# Tuning a minibinder against a cupin domain

The target is a cupin type-2 domain-containing protein from Amycolatopsis decaplanina, and the binder is a 93-residue miniprotein. All structures and binding effects here are computed rather than measured, so they may be mistaken.

Target sequence: MGTITVPAHQFVAEHYHPYSDEFLFLVDGAITLRTGDDSMELNAGEAVMIPRGHRHRFDNLSDVDAFGVFHICPLAPRPEIGHVETEPVPFPDAAPPRVGGSR

Starting binder: GLLEFYNELKKEFNEVFGEDDEDSSREKSILFVILIPFYLLEKKRKKNKGKKVSKVEVRFRIILIDKKGKRRSFYFLLTQDDDGEIEVEQIEN

Backbone model:
């Protein structure tokens, strides 16, 4: 279980988890979840479950930070194969906000 | 109670996603989902401190994305009575 912050007007680049389902509960703010050609808004007090292998991207199109808690299960056999980027990341030299984020 | 609710959710999630996810991944995710209403109840309890309340209700939504990428939304009502009994029922939007 971990936490994620998506700052105002920022995003989490499109990716998927080959081995893990992802559950996200949004505590504050709002995000736009993009899956393939579809998009939807997730607001504070709402949760989403994204099955393994499905590409997704989180956009924060608002002026306030979005904050959530997430659960990814099961863990990949090795950390380096548990997360697959499918587009360029905004901070390529930093750890992803979601996976391996600080405690 | 909550164990019965958990078991019913487990059945519903398995029917939606099929049984090819038998490594208990979704089972653990369902358990995590059940904790969200308790967080919301705790927040409401702090807000109601010093007030007489006969019943507390919290609504929440869970969105499942299936294997085809289609979303399905499920709406729930969490109720806690004076005895502390907790009921969770699926409701319509």
């Amino acid at each position: 279980m971990g936490t994620i912050t998506v700052p105002a007007h920022q995003f989490v680049a499109e990716h998927y988890h080959p081995y893990s389902d992802e559950f996200l509960f949004l505590v504050d703010g709002a995000i736009t979840l993009r899956t393939g050609d579809d998009s939807m808004e997730l607001n504070a007090g709402e949760a989403v479950m994204i099955p393994r292998g499905h590409r997704h991207r989180f956009d924060n199109l608002s002026d306030v930070d979005a904050f959530g808690v997430f659960h990814i299960c099961p863990l990949a056999p090795r950390p380096e194969i548990g997360h697959v980027e499918t587009e360029p990341v905004p901070f390529p030299d930093a750890a992803p906000p979601r996976v391996g984020g600080s405690r | 109670g909550l164990l019965e609710f958990y078991n019913e959710l487990k059945k519903e999630f398995n029917e939606v996603f099929g049984e090819d996810d038998e490594d208990s991944s979704r089972e653990k995710s369902i358990l995590f989902v059940i904790l969200i209403p308790f967080y919301l109840l705790e927040k409401k309890r702090k807000k109601n401190k010093g007030k007489k309340v006969s019943k507390v209700e919290v609504r929440f939504r869970i969105i499942l994305i299936d294997k085809k990428g289609k979303r399905r939304s499920f709406y729930f009502l969490l109720t806690q009575d004076d005895d502390g009994e907790i009921e969770v029922e699926q409701i319509e939007n």

The binder's first strand pairs with a target strand, with backbone hydrogen bonds from Arg61, Ile63 and Ile65 to target Ala47 and Met49. Its second helix lays Phe32, Val33, Ile36 and Tyr39 across the hydrophobic face around target Phe23 and Phe25. Salt bridges join Asp23 to target Arg52, Arg26 to target Asp21, Arg61 to target Glu46, and Arg71 to target Asp38.

Each mutant is made from, and compared with, the best design so far, called the template. Residues belong to the binder unless marked as the target's.

## 1. Phe13 to Met, Ile65 to Leu

Predicted affinity hardly moves, so the template stays. On the first helix, Met13 meets target Met49 as the ring did. Leu65 keeps its backbone pairing and its contact with target Val48, trading target Pro51 for Ile50. Both sites seem to tolerate a similar hydrophobic side chain.

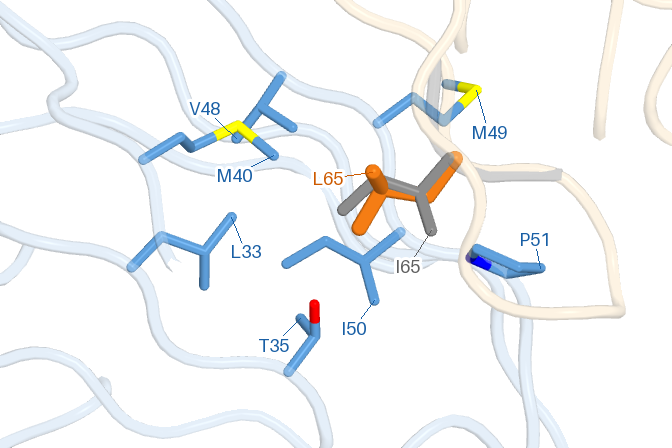
Ile65 to Leu near target Val48, Ile50 and Pro51, with the old side chain gray, the new one orange and target residues blue. Here and below, any dashes link polar atoms that lie close in one sampled model; a bond that most other predictions lack is treated as absent in the text.

## 2. Ile62 to Thr

This mutant ranks far worse and cannot be placed reliably on the target. Ile62 only grazes target Ala47, so lost contact explains little. It lies within the pairing strand, however, and a polar side chain may weaken the packing that holds that strand in position.

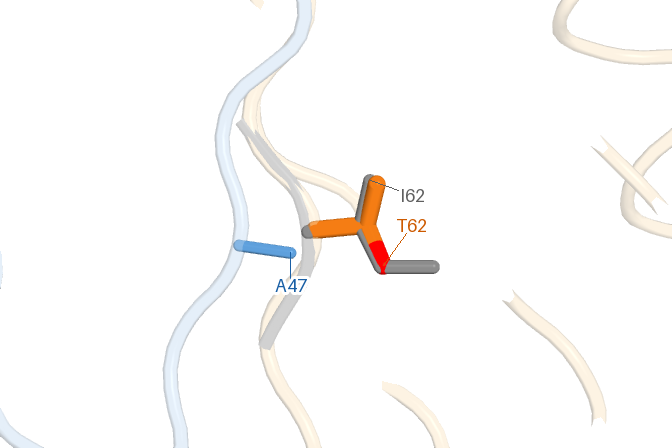
Ile62 to Thr beside target Ala47.

## 3. Ile63 to Val, Lys67 to Pro

Predicted affinity rises, and both mutations enter the template. Val63 preserves the strand pairing and still rests against target Met40 and Val48, while Pro67 keeps the backbone hydrogen bond to target His54. These unchanged contacts do not explain the gain. Proline may stiffen its loop, but either mutation could be responsible.

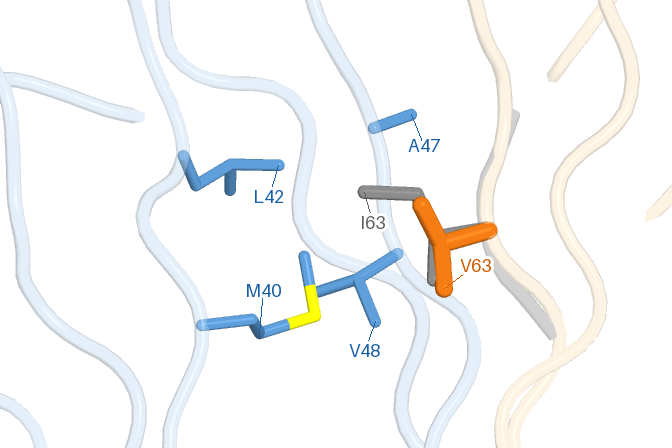
Ile63 to Val among target Met40, Leu42, Ala47 and Val48.

## 4. Asp23 to Phe, Val63 to Ala, Gly69 to Arg, Arg71 to Met

Together these are predicted to impair binding severely. Phe23 gives up the loop's salt bridge to target Arg52. On the second strand, Met71 still touches the target but loses the polar links to its Asp38 and Ser39, and Arg69 finds no lasting partner. Ala63 keeps its contacts with less bulk. The lost charge pairs are plausible causes, though neither is isolated.

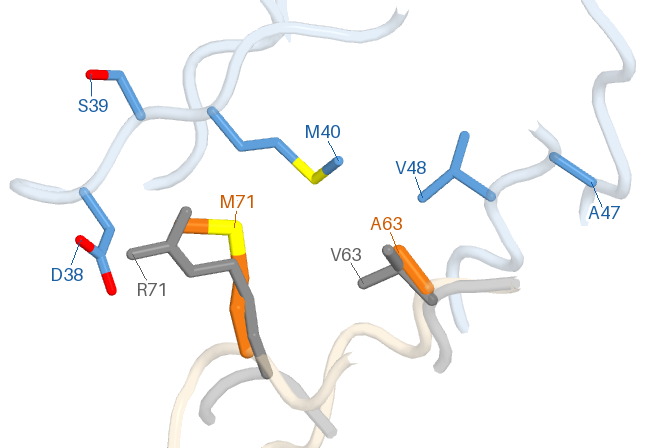
Val63 to Ala and Arg71 to Met near target Asp38, Ser39, Met40 and Val48.

## 5. Arg26 to Tyr, Leu40 to Pro, Ile65 to Glu, Asp66 to Asn

The mutant ranks far worse, with no dependable binding mode. Tyrosine cannot reproduce the salt bridge to target Asp21, proline probably disrupts the second helix, and glutamate brings charge to where Ile65 met target Val48 and Pro51. Any of these could outweigh the milder change at peripheral Asp66.

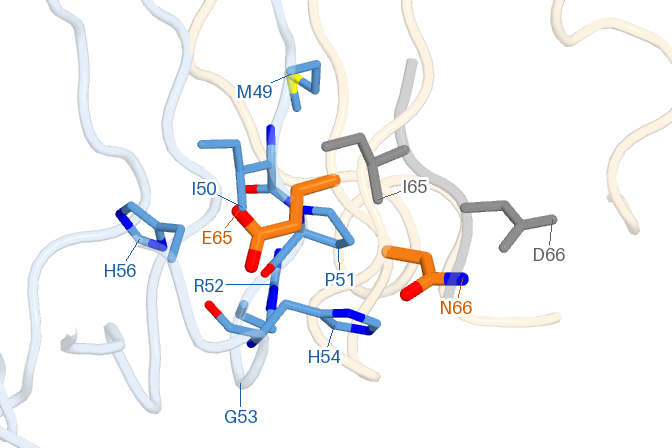
Ile65 to Glu and Asp66 to Asn, overlaid on the template's pose, near target Met49, Pro51 and His54.

## 6. Asp66 to Ser

This mutation is predicted to be harmless, but brings no gain and is not kept. Serine, like aspartate, only brushes target Pro51 and His54. Although a few contacts shift along the strand, the charge at its end appears dispensable.

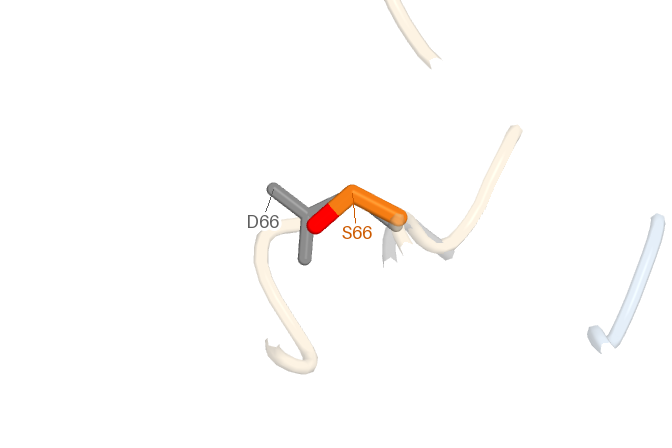
Asp66 to Ser, with no target residue close enough to draw.

## 7. Ser25 to Leu, Arg61 to Tyr

Predicted affinity falls sharply, and the binder's placement becomes uncertain. In the template, Ser25 on the second helix hydrogen-bonds to target Arg52, while Arg61 reaches target Glu46 and the backbone of target Glu41. Leucine lacks the hydroxyl and tyrosine the charge, so polar anchors are probably lost at both sites.

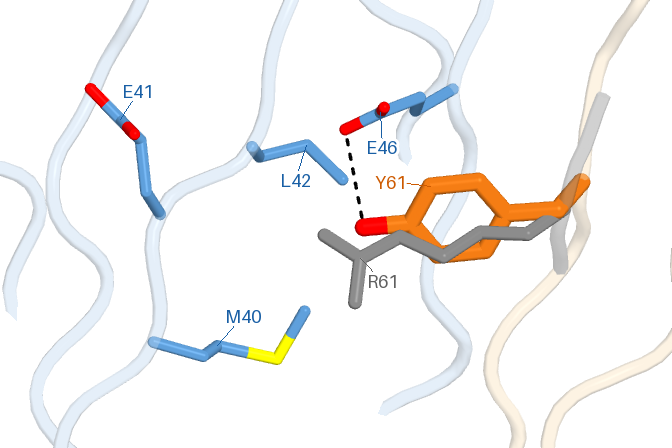
Arg61 to Tyr near target Glu41 and Glu46.

## 8. Ile36 to Ala

The mutant ranks better and becomes the template. Ala36 still touches target Phe25. Farther along the helix, Leu40 now settles against target Phe25 and Gly45, and Lys43 forms a salt bridge with target Asp28. The likely reading is that isoleucine propped the helix away from the sheet, and alanine lets it lie closer.

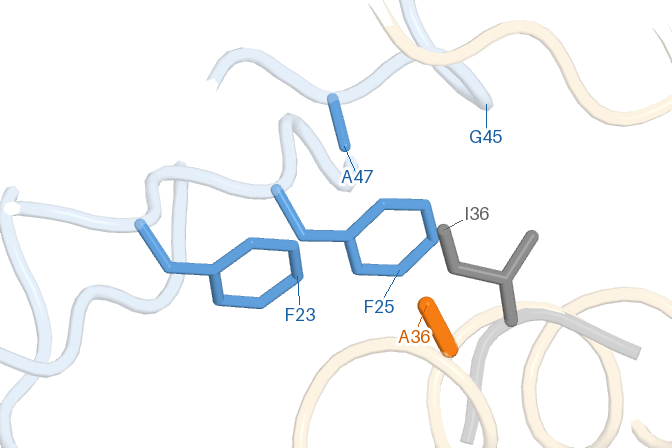
Ile36 to Ala facing target Phe23, Phe25, Gly45 and Ala47.

## 9. Phe32 to Leu, Arg71 to Thr

Predicted affinity is much lower for this pair. Phe32 spans target Met1 and His71, whereas leucine reaches only the histidine. Thr71 stays against target Met40 but loses the hydrogen bond to the backbone of target Ser39. Phe60 and Ile62 lose contacts too, so the cost of shorter side chains may spread beyond their own sites.

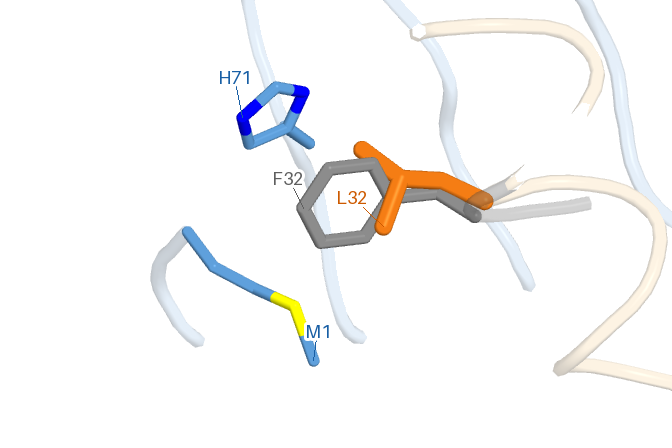
Phe32 to Leu beside target Met1 and His71.

## 10. Ala36 to His, Arg61 to Gln

These mutations are predicted to be very harmful, and no trustworthy complex emerges. Histidine returns bulk to the spot against target Phe25 where trimming helped, and neutral glutamine cannot form the salt bridge to target Glu46. Either could account for the fall.

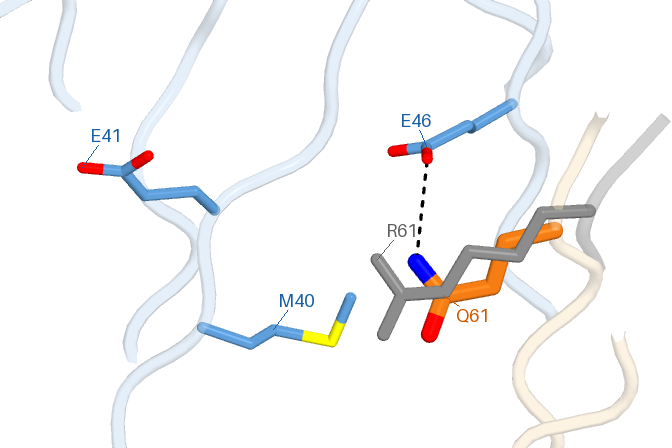
Arg61 to Gln near target Met40, Glu41 and Glu46.

## 11. Leu40 to Ile, Lys43 to Ile, Phe60 to Trp, Ile62 to Ser

This combination ranks far worse. Ile40 keeps leucine's partners, but Ile43 forfeits the salt bridge to target Asp28. On the first strand, Trp60 stays on target Phe25 while shifting from target Ala47 to Gly45, and Ser62 scarcely reaches target Ala47. A polar residue at 62 is suspect, given mutant 2, though the blame may be shared.

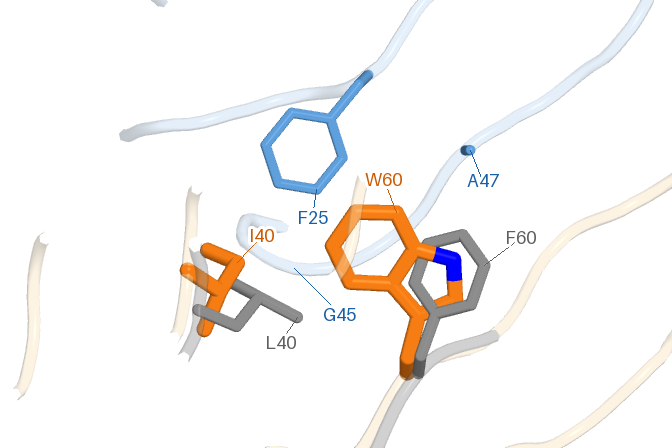
Phe60 to Trp and Leu40 to Ile around target Phe25, Gly45 and Ala47.

## 12. Asp23 to Asn, Val33 to Ala, Leu64 to Asn, Ile65 to Val

Predicted affinity drops steeply, leaving no clear docking arrangement. Asn23 removes the charge that paired with target Arg52. The other mutations reduce the hydrophobic surface that covered target Phe23, Met49, Val48 and Pro51, so several parts of the interface probably weaken at once.

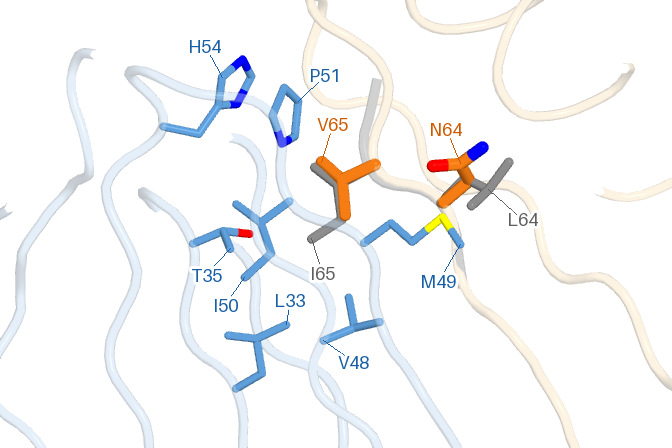
Ile65 to Val and Leu64 to Asn along target Val48, Met49 and Pro51.

## 13. Phe17 to Leu, Ser29 to Gln

The pair ranks worse. Locally it adds contacts: Leu17 on the first helix reaches target Met49, where phenylalanine only skimmed target Pro51, and Gln29 on the second stays against that methionine while hydrogen-bonding to target Asp21. But Phe60 leaves target Phe25 and Ala47, and Ile62 leaves the latter too, which may outweigh the additions.

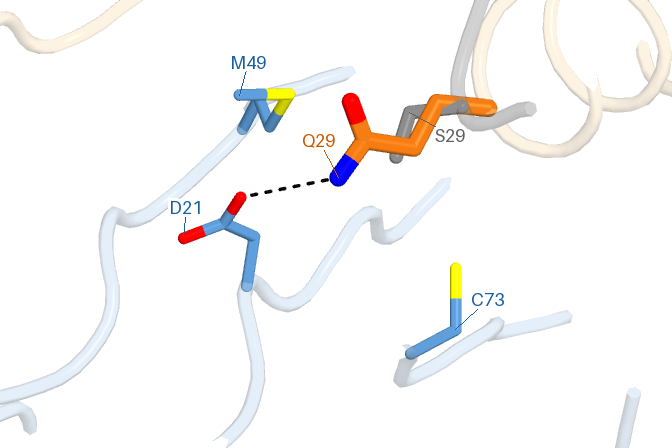
Ser29 to Gln near target Asp21, Met49 and Cys73.

## 14. Phe60 to Met

This mutation is predicted to impair binding. Methionine retains target Phe25 but misses target Ala47, which Ile62 also loses. The rigid ring seems to fill this space better than a flexible chain, and new contacts from Leu40 and Arg61 do not compensate.

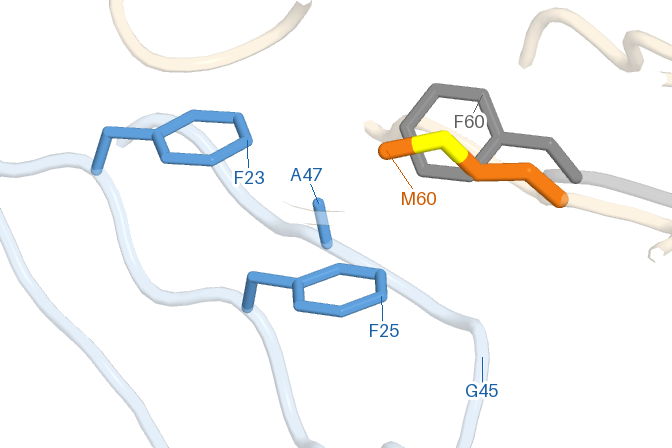
Phe60 to Met among target Phe23, Phe25, Gly45 and Ala47.

## 15. Ser29 to Gln

With this mutation alone, predicted affinity is far lower. Gln29 touches target Met49, as serine did, but makes no hydrogen bond to target Asp21. Phe60 again disengages, and Lys28 loses target Cys73. The longer side chain may disturb the fit in this template, an effect that Leu17 apparently softened in mutant 13.

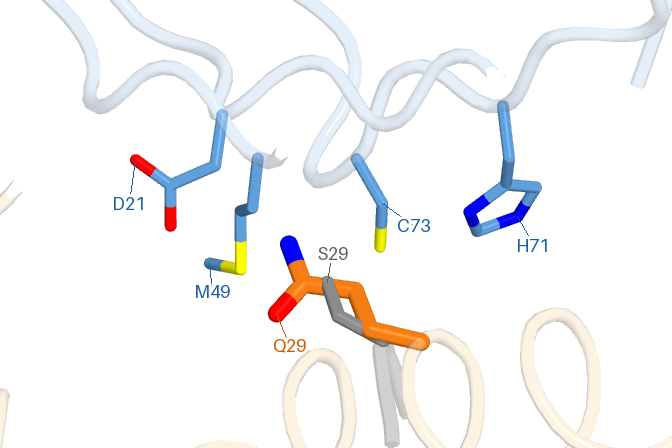
Ser29 to Gln with target Asp21, Met49, His71 and Cys73.

## 16. Ser29 to Gln, Leu35 to Gly, Ile62 to Leu, Asp66 to Ser

This set is predicted to improve binding, and all four mutations are kept. Gln29 touches target Met49 and hydrogen-bonds to target Asp21, this time with Phe60 still engaged, although Ser25 loses target Cys73. Leu62 maintains the contact with target Ala47, Ser66 remains peripheral, and position 35 has no stable target contact before or after. Perhaps Gly35 or Leu62 lets the binder accommodate glutamine, but no single mutation can take the credit.

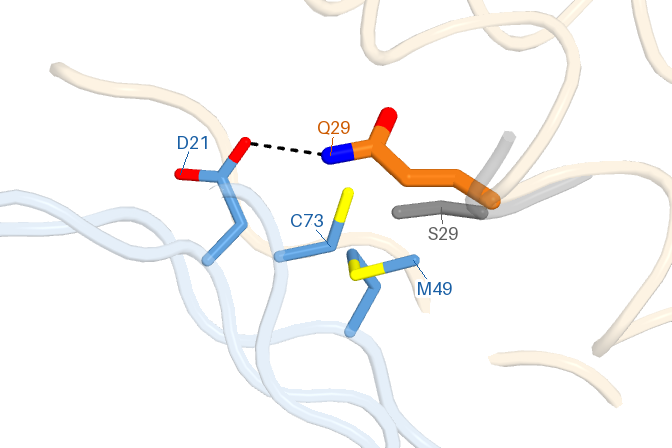
Ser29 to Gln beside target Asp21, Met49 and Cys73.

## What this target wants

Mutant 16 is the best design overall. It carries Gln29, Gly35, Ala36, Leu62, Val63, Ser66 and Pro67, ranks far better than the start, and has a confidently predicted interface.

Final binder: GLLEFYNELKKEFNEVFGEDDEDSSREKQILFVIGAPFYLLEKKRKKNKGKKVSKVEVRFRLVLISPKGKRRSFYFLLTQDDDGEIEVEQIEN

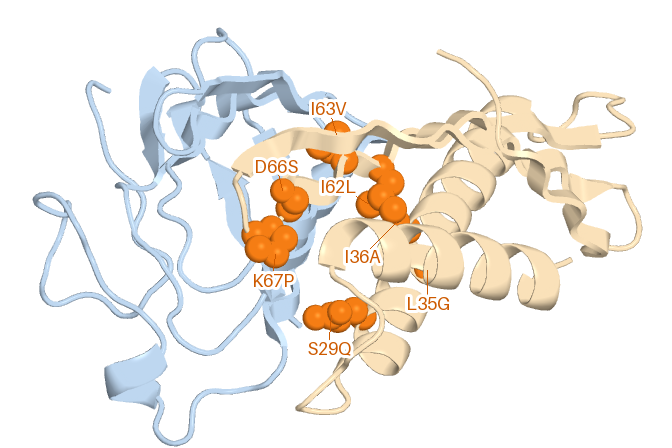
The final complex, with the target pale blue, the binder pale orange and side chains that differ from the start as orange spheres.

The predictions favor a strand paired with target Ala47 and Met49, with phenylalanine at 60 and hydrophobic side chains from 62 to 65. Beside it, they favor a helix lying close over target Phe23 and Phe25, with a small alanine at 36 amid Phe32, Val33, Tyr39 and Leu40. Around this core, the best-ranked design keeps Asp23, Lys43 and Arg61 opposite target Arg52, Asp28 and Glu46, and Arg71 on the backbone of target Ser39, although none of these was mutated alone.

The predictions argue against a polar residue at 62, methionine at 60 and bulk at 36. Less directly, they warn against polar residues at 64 or 65, proline in the contact helix and removal of the surrounding charge pairs. Positions 13 and 66 appear more forgiving. Glutamine at 29 can reach target Asp21, but is favored only in a combination that also keeps Phe60 against the target.